# A nanobody against an ACT domain-containing protein

A phenylalanine on a loop near the target's N-terminus, with a proline beside it, is the landmark of this binding site. The target is an ACT domain-containing protein from Amycolatopsis, and the binder is a 126-residue nanobody. Every structure here is computed, and each reported effect rests on a prediction of interface quality rather than a measurement.

Target: MTLSASTVSKTPEFPSYRSMTTHVVGGLAGVLRVVSLLHSRRYAVRNLGVSVREGVVESRVDCTVLLTEAEAVLLLDRLKRMPAVVSAEKA

Starting nanobody: QVQLQESGGGLVQAGGSLRLSCAASERTYNIYPMGWFRQGPGKEREFAAAIVLINGRIYYADSVKGRFTISRDNDKNTVYLQMNSLKPDDTAVYYCAALAVPDGDDDDDDDGEFYWGQGTQVTVSS

Co-folded model of the target and the binder:
């Protein structure tokens, strides 16, 4: 699969709510990194759900964010690059 | 549900300006983007501009960037579209659009619904 198969939309569009799931390591510290990114970059978060459990290596962050498709692609890419993030995908 | 009321359309000469307004009828809905779409003769409805009310982020279609300005009223669920340097190609029915989530259903996974105004005609003569 080449990068050319990864379409980057240049077309502006009306933003809509988009849901995504992020899995992180490092417990609460990993979760905090994800939440801090959302806050510091001023994303309009409608919903945020977090699951952190003792003895479970990965924590889960679910969020619904008001984004265009292009912005959602960018946010997912940013999340995937974070050291603590195992995965990030559309929900 | 949410009712959107547009105003400000009309006939204007090329190079002229118009200001459209859109007022949303309900304050019982959670924060949403509001904006404008347009449909020219024989064309598909297309995005023109949007503003996210909670964080002020603004989006423009390339075809109107630099000529149109979207803004909001601080006190009301009202948005404006200032259209400058109008061209005949800007002739269209302009529709206000909003994405709204009911206040009583503030849970979680509700992505909201799109609401549309009735449209206002803008005609730009050469």

Numbering is sequential along each chain and follows no antibody scheme. The landmark is target F14, surrounded by binder P33, F37, F47, A50 and F114. Nearby, CDR2 meets target L66 and E71, while CDR3 reaches target Y17 and R46. Each candidate is made from, and compared with, the best design so far, called the template.

## F114Y

Assuming the binder acquires F114Y, the complex is predicted to be about as stable as before. This CDR3 residue rests against target F14 as either phenylalanine or tyrosine. The ring preserves the contact, and the added hydroxyl brings no evident benefit. The template keeps F114.

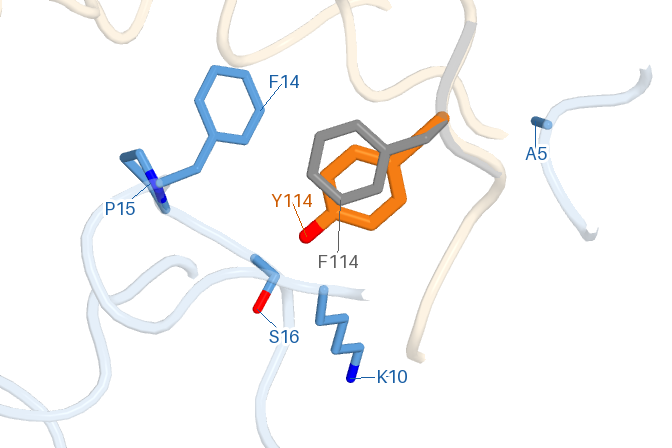
F114Y near target F14, P15 and S16, with the old side chain in gray, the new one in orange and target residues in blue. The close-ups each come from a single predicted structure, whose polar contacts are dashed; some don't hold up in repeat predictions, and the text doesn't count them.

## G35D

The G35D variant is predicted to lose much of its affinity. G35, in CDR1, only grazes target F14, and with aspartate the complex has no reliable modelled arrangement. Glycine probably leaves room for the target's ring, whereas aspartate puts bulk and a charge that needs water into nonpolar surroundings. G35 stays.

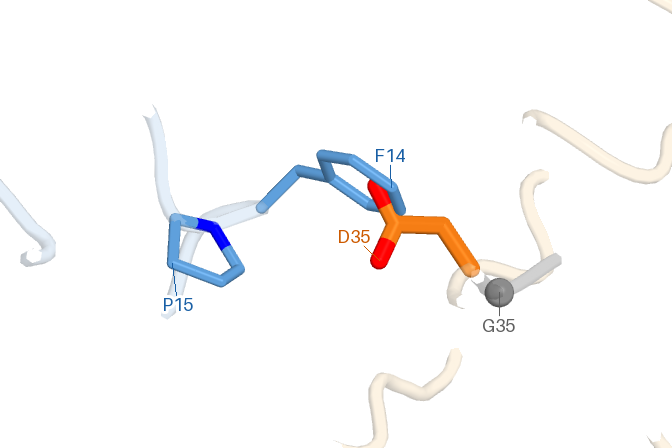
G35D laid onto the template's pose, beside target F14 and P15.

## V52Y

The V52Y variant is expected to bind far less avidly than the template. V52, in CDR2, sits against target L66, a natural pairing of aliphatic side chains. The tyrosine variant cannot be placed with confidence, which suggests that a long, rigid ring does not fit here. Valine is retained.

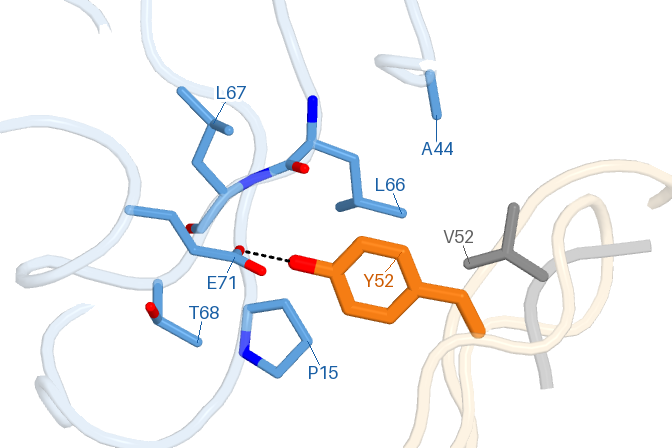
V52Y among target P15, A44, L66 and E71.

## A50W+D108Y

A50W+D108Y is likely a wash. In CDR2, A50 contacts target F14, and tryptophan extends that contact to P15. In CDR3, D108 hydrogen-bonds through its backbone to target R46 and N47, while tyrosine merely brushes N47.

The binder also shifts: its F37 gains target V8, its P33 loses F14, and its D62 approaches the like charge of target E13. Gains and losses may cancel, though the two mutations cannot be judged separately. Neither is kept.

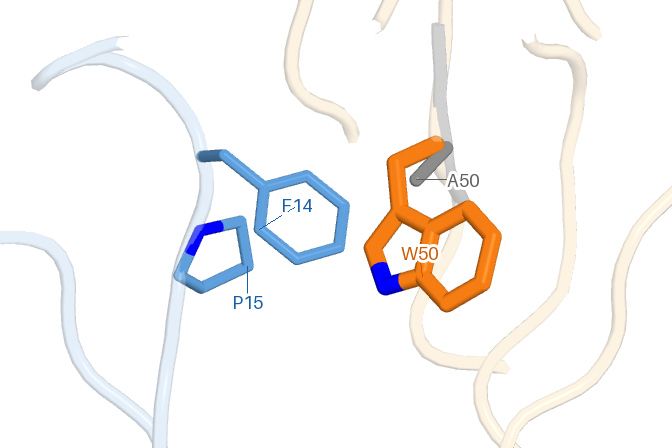
A50W beside target F14 and P15, with the old binder laid onto the new pose.

## P33L+D111A

After P33L+D111A, the modelled interface is plausibly less stable. In the template, P33 of CDR1 touches target F14, P15 and L66, and D111 of CDR3 lies against target Y17. The candidate has no dependable pose to inspect. Leucine may crowd its neighbours, or alanine may remove useful support from CDR3. Both mutations are dropped.

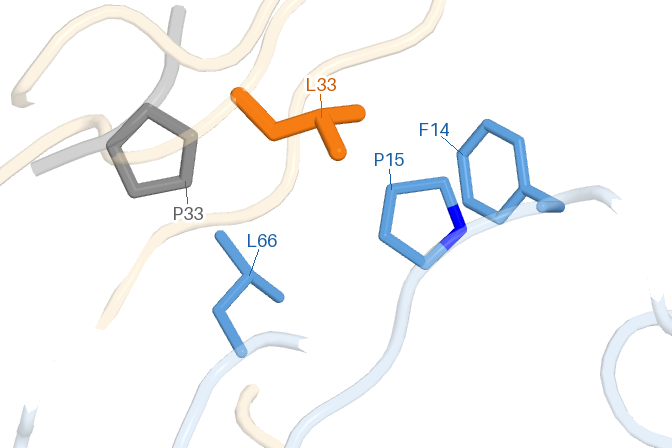
P33L with target F14, P15 and L66.

## A100G

With A100G in place, the target is predicted to be engaged better than by the template. A100, in CDR3, has no consistent target contact, and glycine only skims target Y17. The larger changes are around it: binder L99 gains target F14 and binder P102 gains Y17, although binder D110 loses its backbone hydrogen bond to target R46.

Glycine permits backbone angles that alanine disfavors, so it may let the loop settle against these aromatic rings. A100G joins the template.

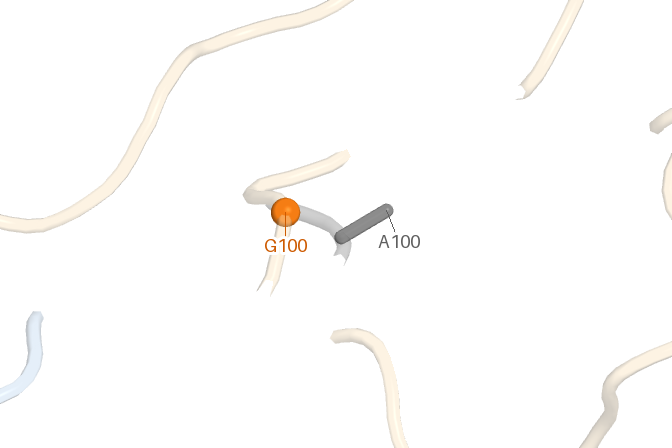
A100G with the old binder laid onto the new pose and no target residue close enough to be drawn.

## F114L

With F114L, the complex is expected to remain about as stable. Binder F114 now contacts target V8 as well as F14, and leucine preserves both contacts. Taken with F114Y, this suggests that a sizeable hydrophobic side chain is enough, aromatic or not. F114 remains.

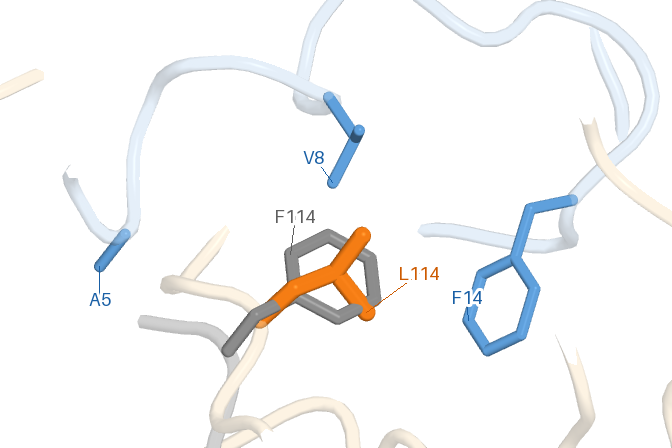
F114L near target A5, V8 and F14.

## Y29D+D109P

The Y29D+D109P variant is predicted to keep roughly the template's affinity. Position 29, in CDR1, makes no lasting target contact with either side chain. In CDR3, proline lightly touches target Y17, S19 and T64, where D109 has no regular partner. Binder D110 gains a hydrogen bond to the backbone of target S19, but binder L99 loses F14. This looks like an even trade, and the template is unchanged.

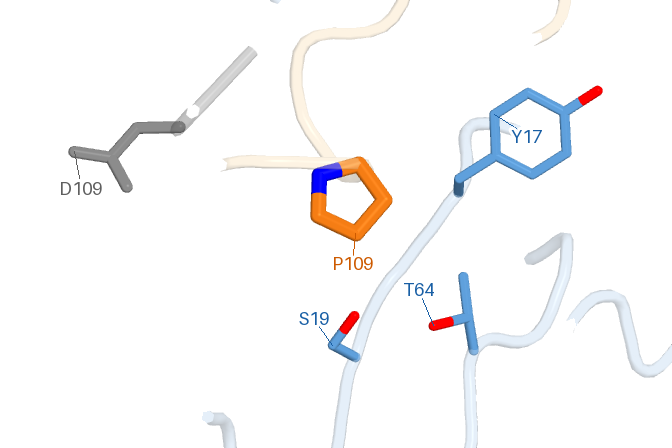
D109P near target Y17, S19 and T64, with the old binder laid onto the new pose.

## V52S

The V52S variant is predicted to bind less avidly than the template. Valine here lies against both target P15 and L66, while serine keeps only a faint contact with L66. The binder shifts, and although its P33 picks up P15, its F47, L99 and F114 lose target T11, F14 and V8, respectively.

A small polar side chain apparently leaves this nonpolar patch underfilled. With V52Y, that points to a limited range of acceptable sizes. V52 stays.

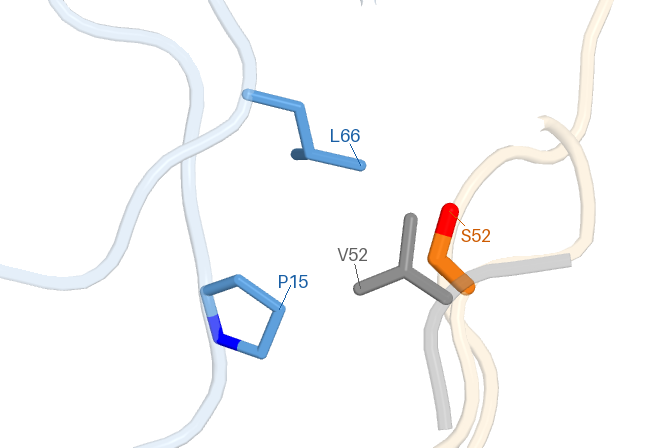
V52S beside target P15 and L66.

## P33V+D110N

P33V+D110N likely makes little difference. Valine adds target P15 to the F14 and L66 contacts that proline makes in this template. N110 forms a backbone hydrogen bond to target R46, where D110 has no stable contact.

As the pose shifts, binder Y32 gains target Y17 and a hydrogen bond to R46, and binder A97 reaches F14. In exchange, binder L99 loses F14 and Y17, and binder F47 loses T11. The pair is not adopted.

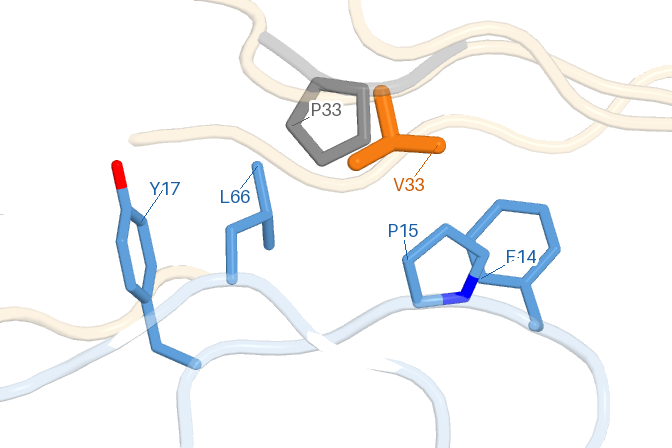
P33V, from P33V+D110N, with target F14, P15, Y17 and L66.

## P33V+V101P

After P33V+V101P, the modelled interface is plausibly more stable. V33 again covers target F14, P15 and L66. In CDR3, position 101 gives up valine's contact with target R46 for proline's light touch on Y17. Other binder residues take over at R46: Y32 leans on it and hydrogen-bonds to it, and I54 also makes contact.

Arginine suits this treatment, since it has a nonpolar stem and a hydrogen-bonding tip. Proline may help by stiffening CDR3, but neither mutation is tested alone, so the credit belongs to the pair. Both enter the template.

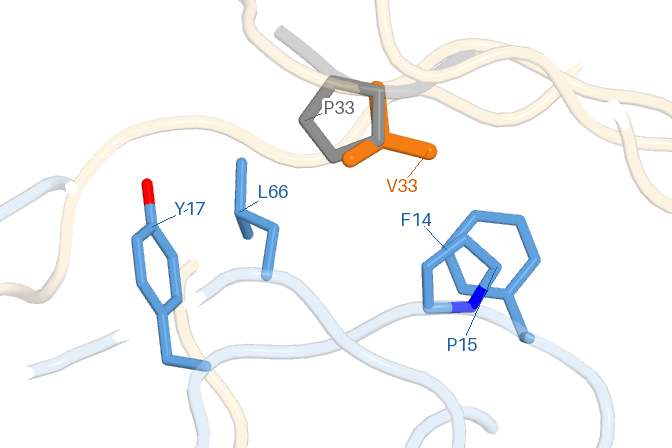
P33V, from P33V+V101P, with target F14, P15, Y17 and L66.

## V33M

With V33M in place, predicted engagement of the target is far worse. Methionine still touches target F14, P15 and L66, but its neighbours suffer: binder A50 loses F14 and P15, and binder V52 loses P15. Binder D62 also nears the negative charge of target E13.

New contacts from binder E113 to target T2, and between the backbones of binder F114 and target L3, evidently do not compensate. The longer side chain probably pushes CDR2 off the target's loop. V33 is retained.

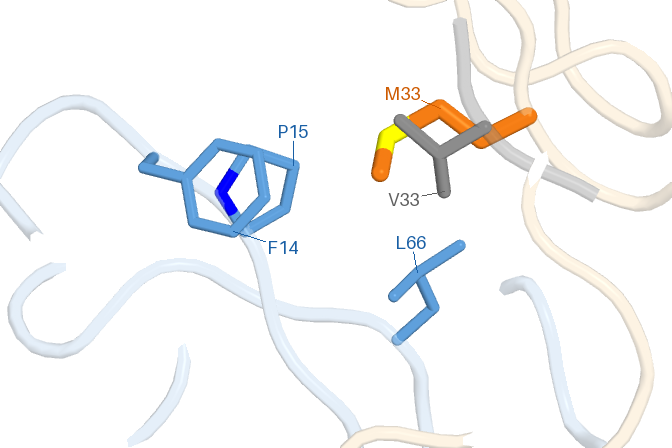
V33M against target F14, P15 and L66.

## D110Y

Should the binder acquire D110Y, the computed complex is about as stable as before. Aspartate and tyrosine both just skirt target Y17 and S19. When such different side chains behave alike, the position is probably peripheral. The template keeps D110.

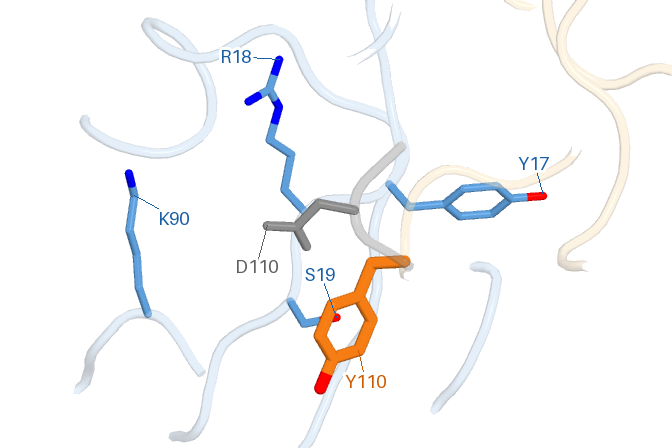
D110Y near target Y17, R18, S19 and K90.

## D111E

The D111E variant is predicted to lose affinity. In the current template, D111 rests on target S9 and hydrogen-bonds to it. Glutamate loses that interaction and only grazes target Y17. The charge is unchanged, so the likely cause is geometry: an extra methylene moves the carboxylate away from its partner. D111 stays.

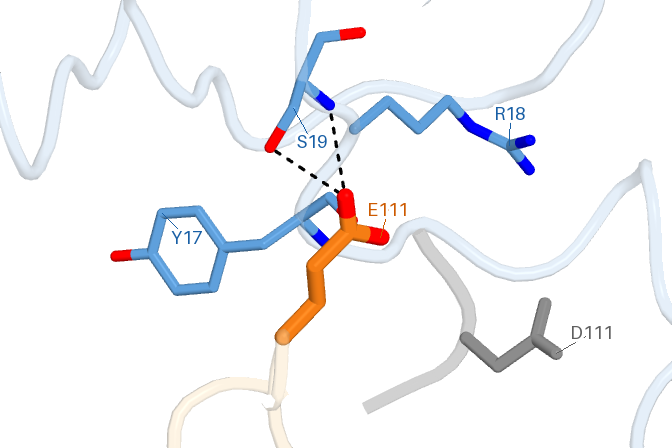
D111E near target Y17, R18 and S19, with the old binder laid onto the new pose.

## D110N

The D110N variant is expected to bind about as well as the template. Asparagine keeps the marginal contacts with target Y17 and S19 and adds an equally slight one with R18. As with D110Y, the negative charge seems dispensable, but removing it earns nothing. The mutation is set aside.

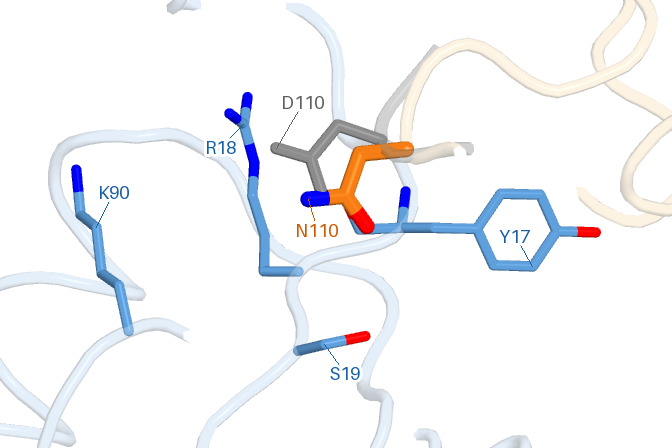
D110N near target Y17, R18, S19 and K90.

## R57G+P101Y

R57G+P101Y is likely a major setback. R57, in CDR2, forms a salt bridge with target E71, while P101 lightly touches target Y17. No trustworthy pose emerges for the candidate. Glycine cannot make the salt bridge, and tyrosine replaces a backbone constraint with a bulky ring. Either or both could be responsible, and neither is carried forward.

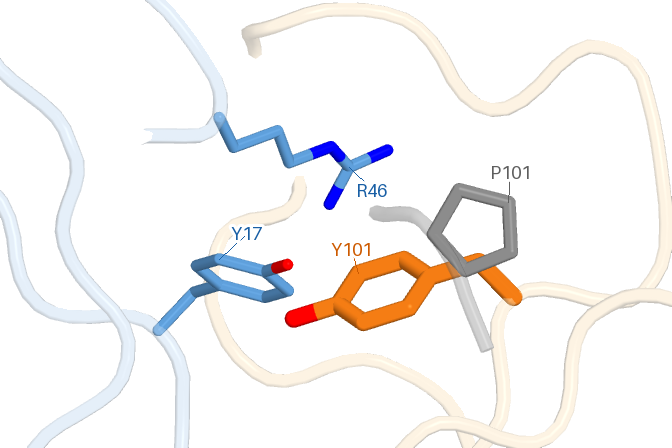
P101Y near target Y17 and R46.

## V52I

After V52I, the modelled interface is plausibly more stable. Isoleucine meets the same target residues as valine, P15 and L66, so the contacts alone do not explain the gain. It keeps valine's branched shape and adds one carbon, which may fill space that serine leaves empty without the crowding suspected for tyrosine. V52I joins the template.

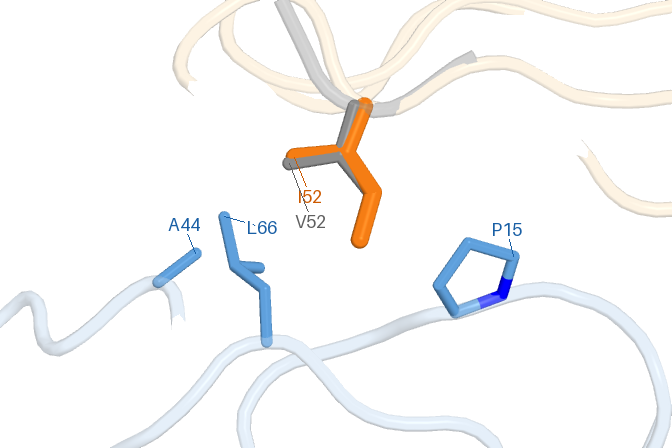
V52I beside target P15, A44 and L66.

## The resulting design

The best design carries P33V+V52I+A100G+V101P. It is predicted to bind far better than the starting nanobody, although confidence in its modelled interface is only moderate.

Final nanobody: QVQLQESGGGLVQAGGSLRLSCAASERTYNIYVMGWFRQGPGKEREFAAAIILINGRIYYADSVKGRFTISRDNDKNTVYLQMNSLKPDDTAVYYCAALGPPDGDDDDDDDGEFYWGQGTQVTVSS

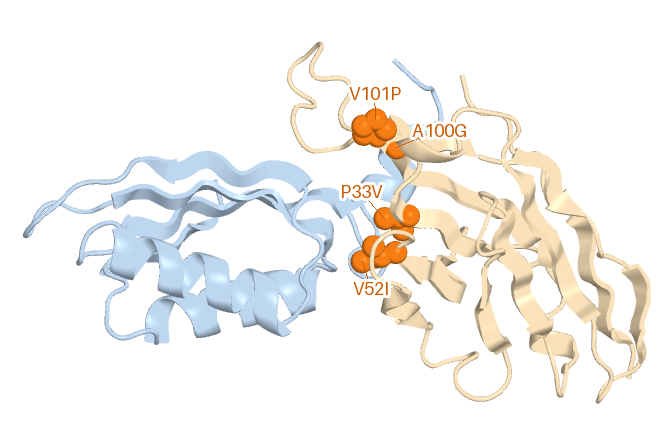
The whole final complex, with the target in pale blue, the binder in pale orange and side chains that differ from the start as orange spheres.

## What this target wants

The predictions favor a close-fitting nonpolar surface around target F14, P15 and L66, supplied by binder V33, F37, F47, A50, I52 and F114. Position 33 suits a compact residue such as valine, and position 52 does best with isoleucine. Position 114 accepts aromatic or aliphatic bulk and, with framework W116, covers the target helix around V8.

Polar contacts border this core. Binder R57 and Y59 engage target E71, N55 hydrogen-bonds to the backbone of target R42, and Y32 and I54 meet target R46. In CDR3, the predictions favor glycine at 100, whose backbone hydrogen-bonds to target Y17 in the final model, with L99 and P102 against the same residue. Proline at 101 is supported in combination with V33. Aspartate is preferred to glutamate at 111, while position 110 is tolerant.

The predictions argue against aspartate in place of G35, methionine at 33, and tyrosine or serine at 52. They also disfavor P33L+D111A and R57G+P101Y as pairs. Near the F14 loop, a side chain that fits appears to matter more than one that is simply larger.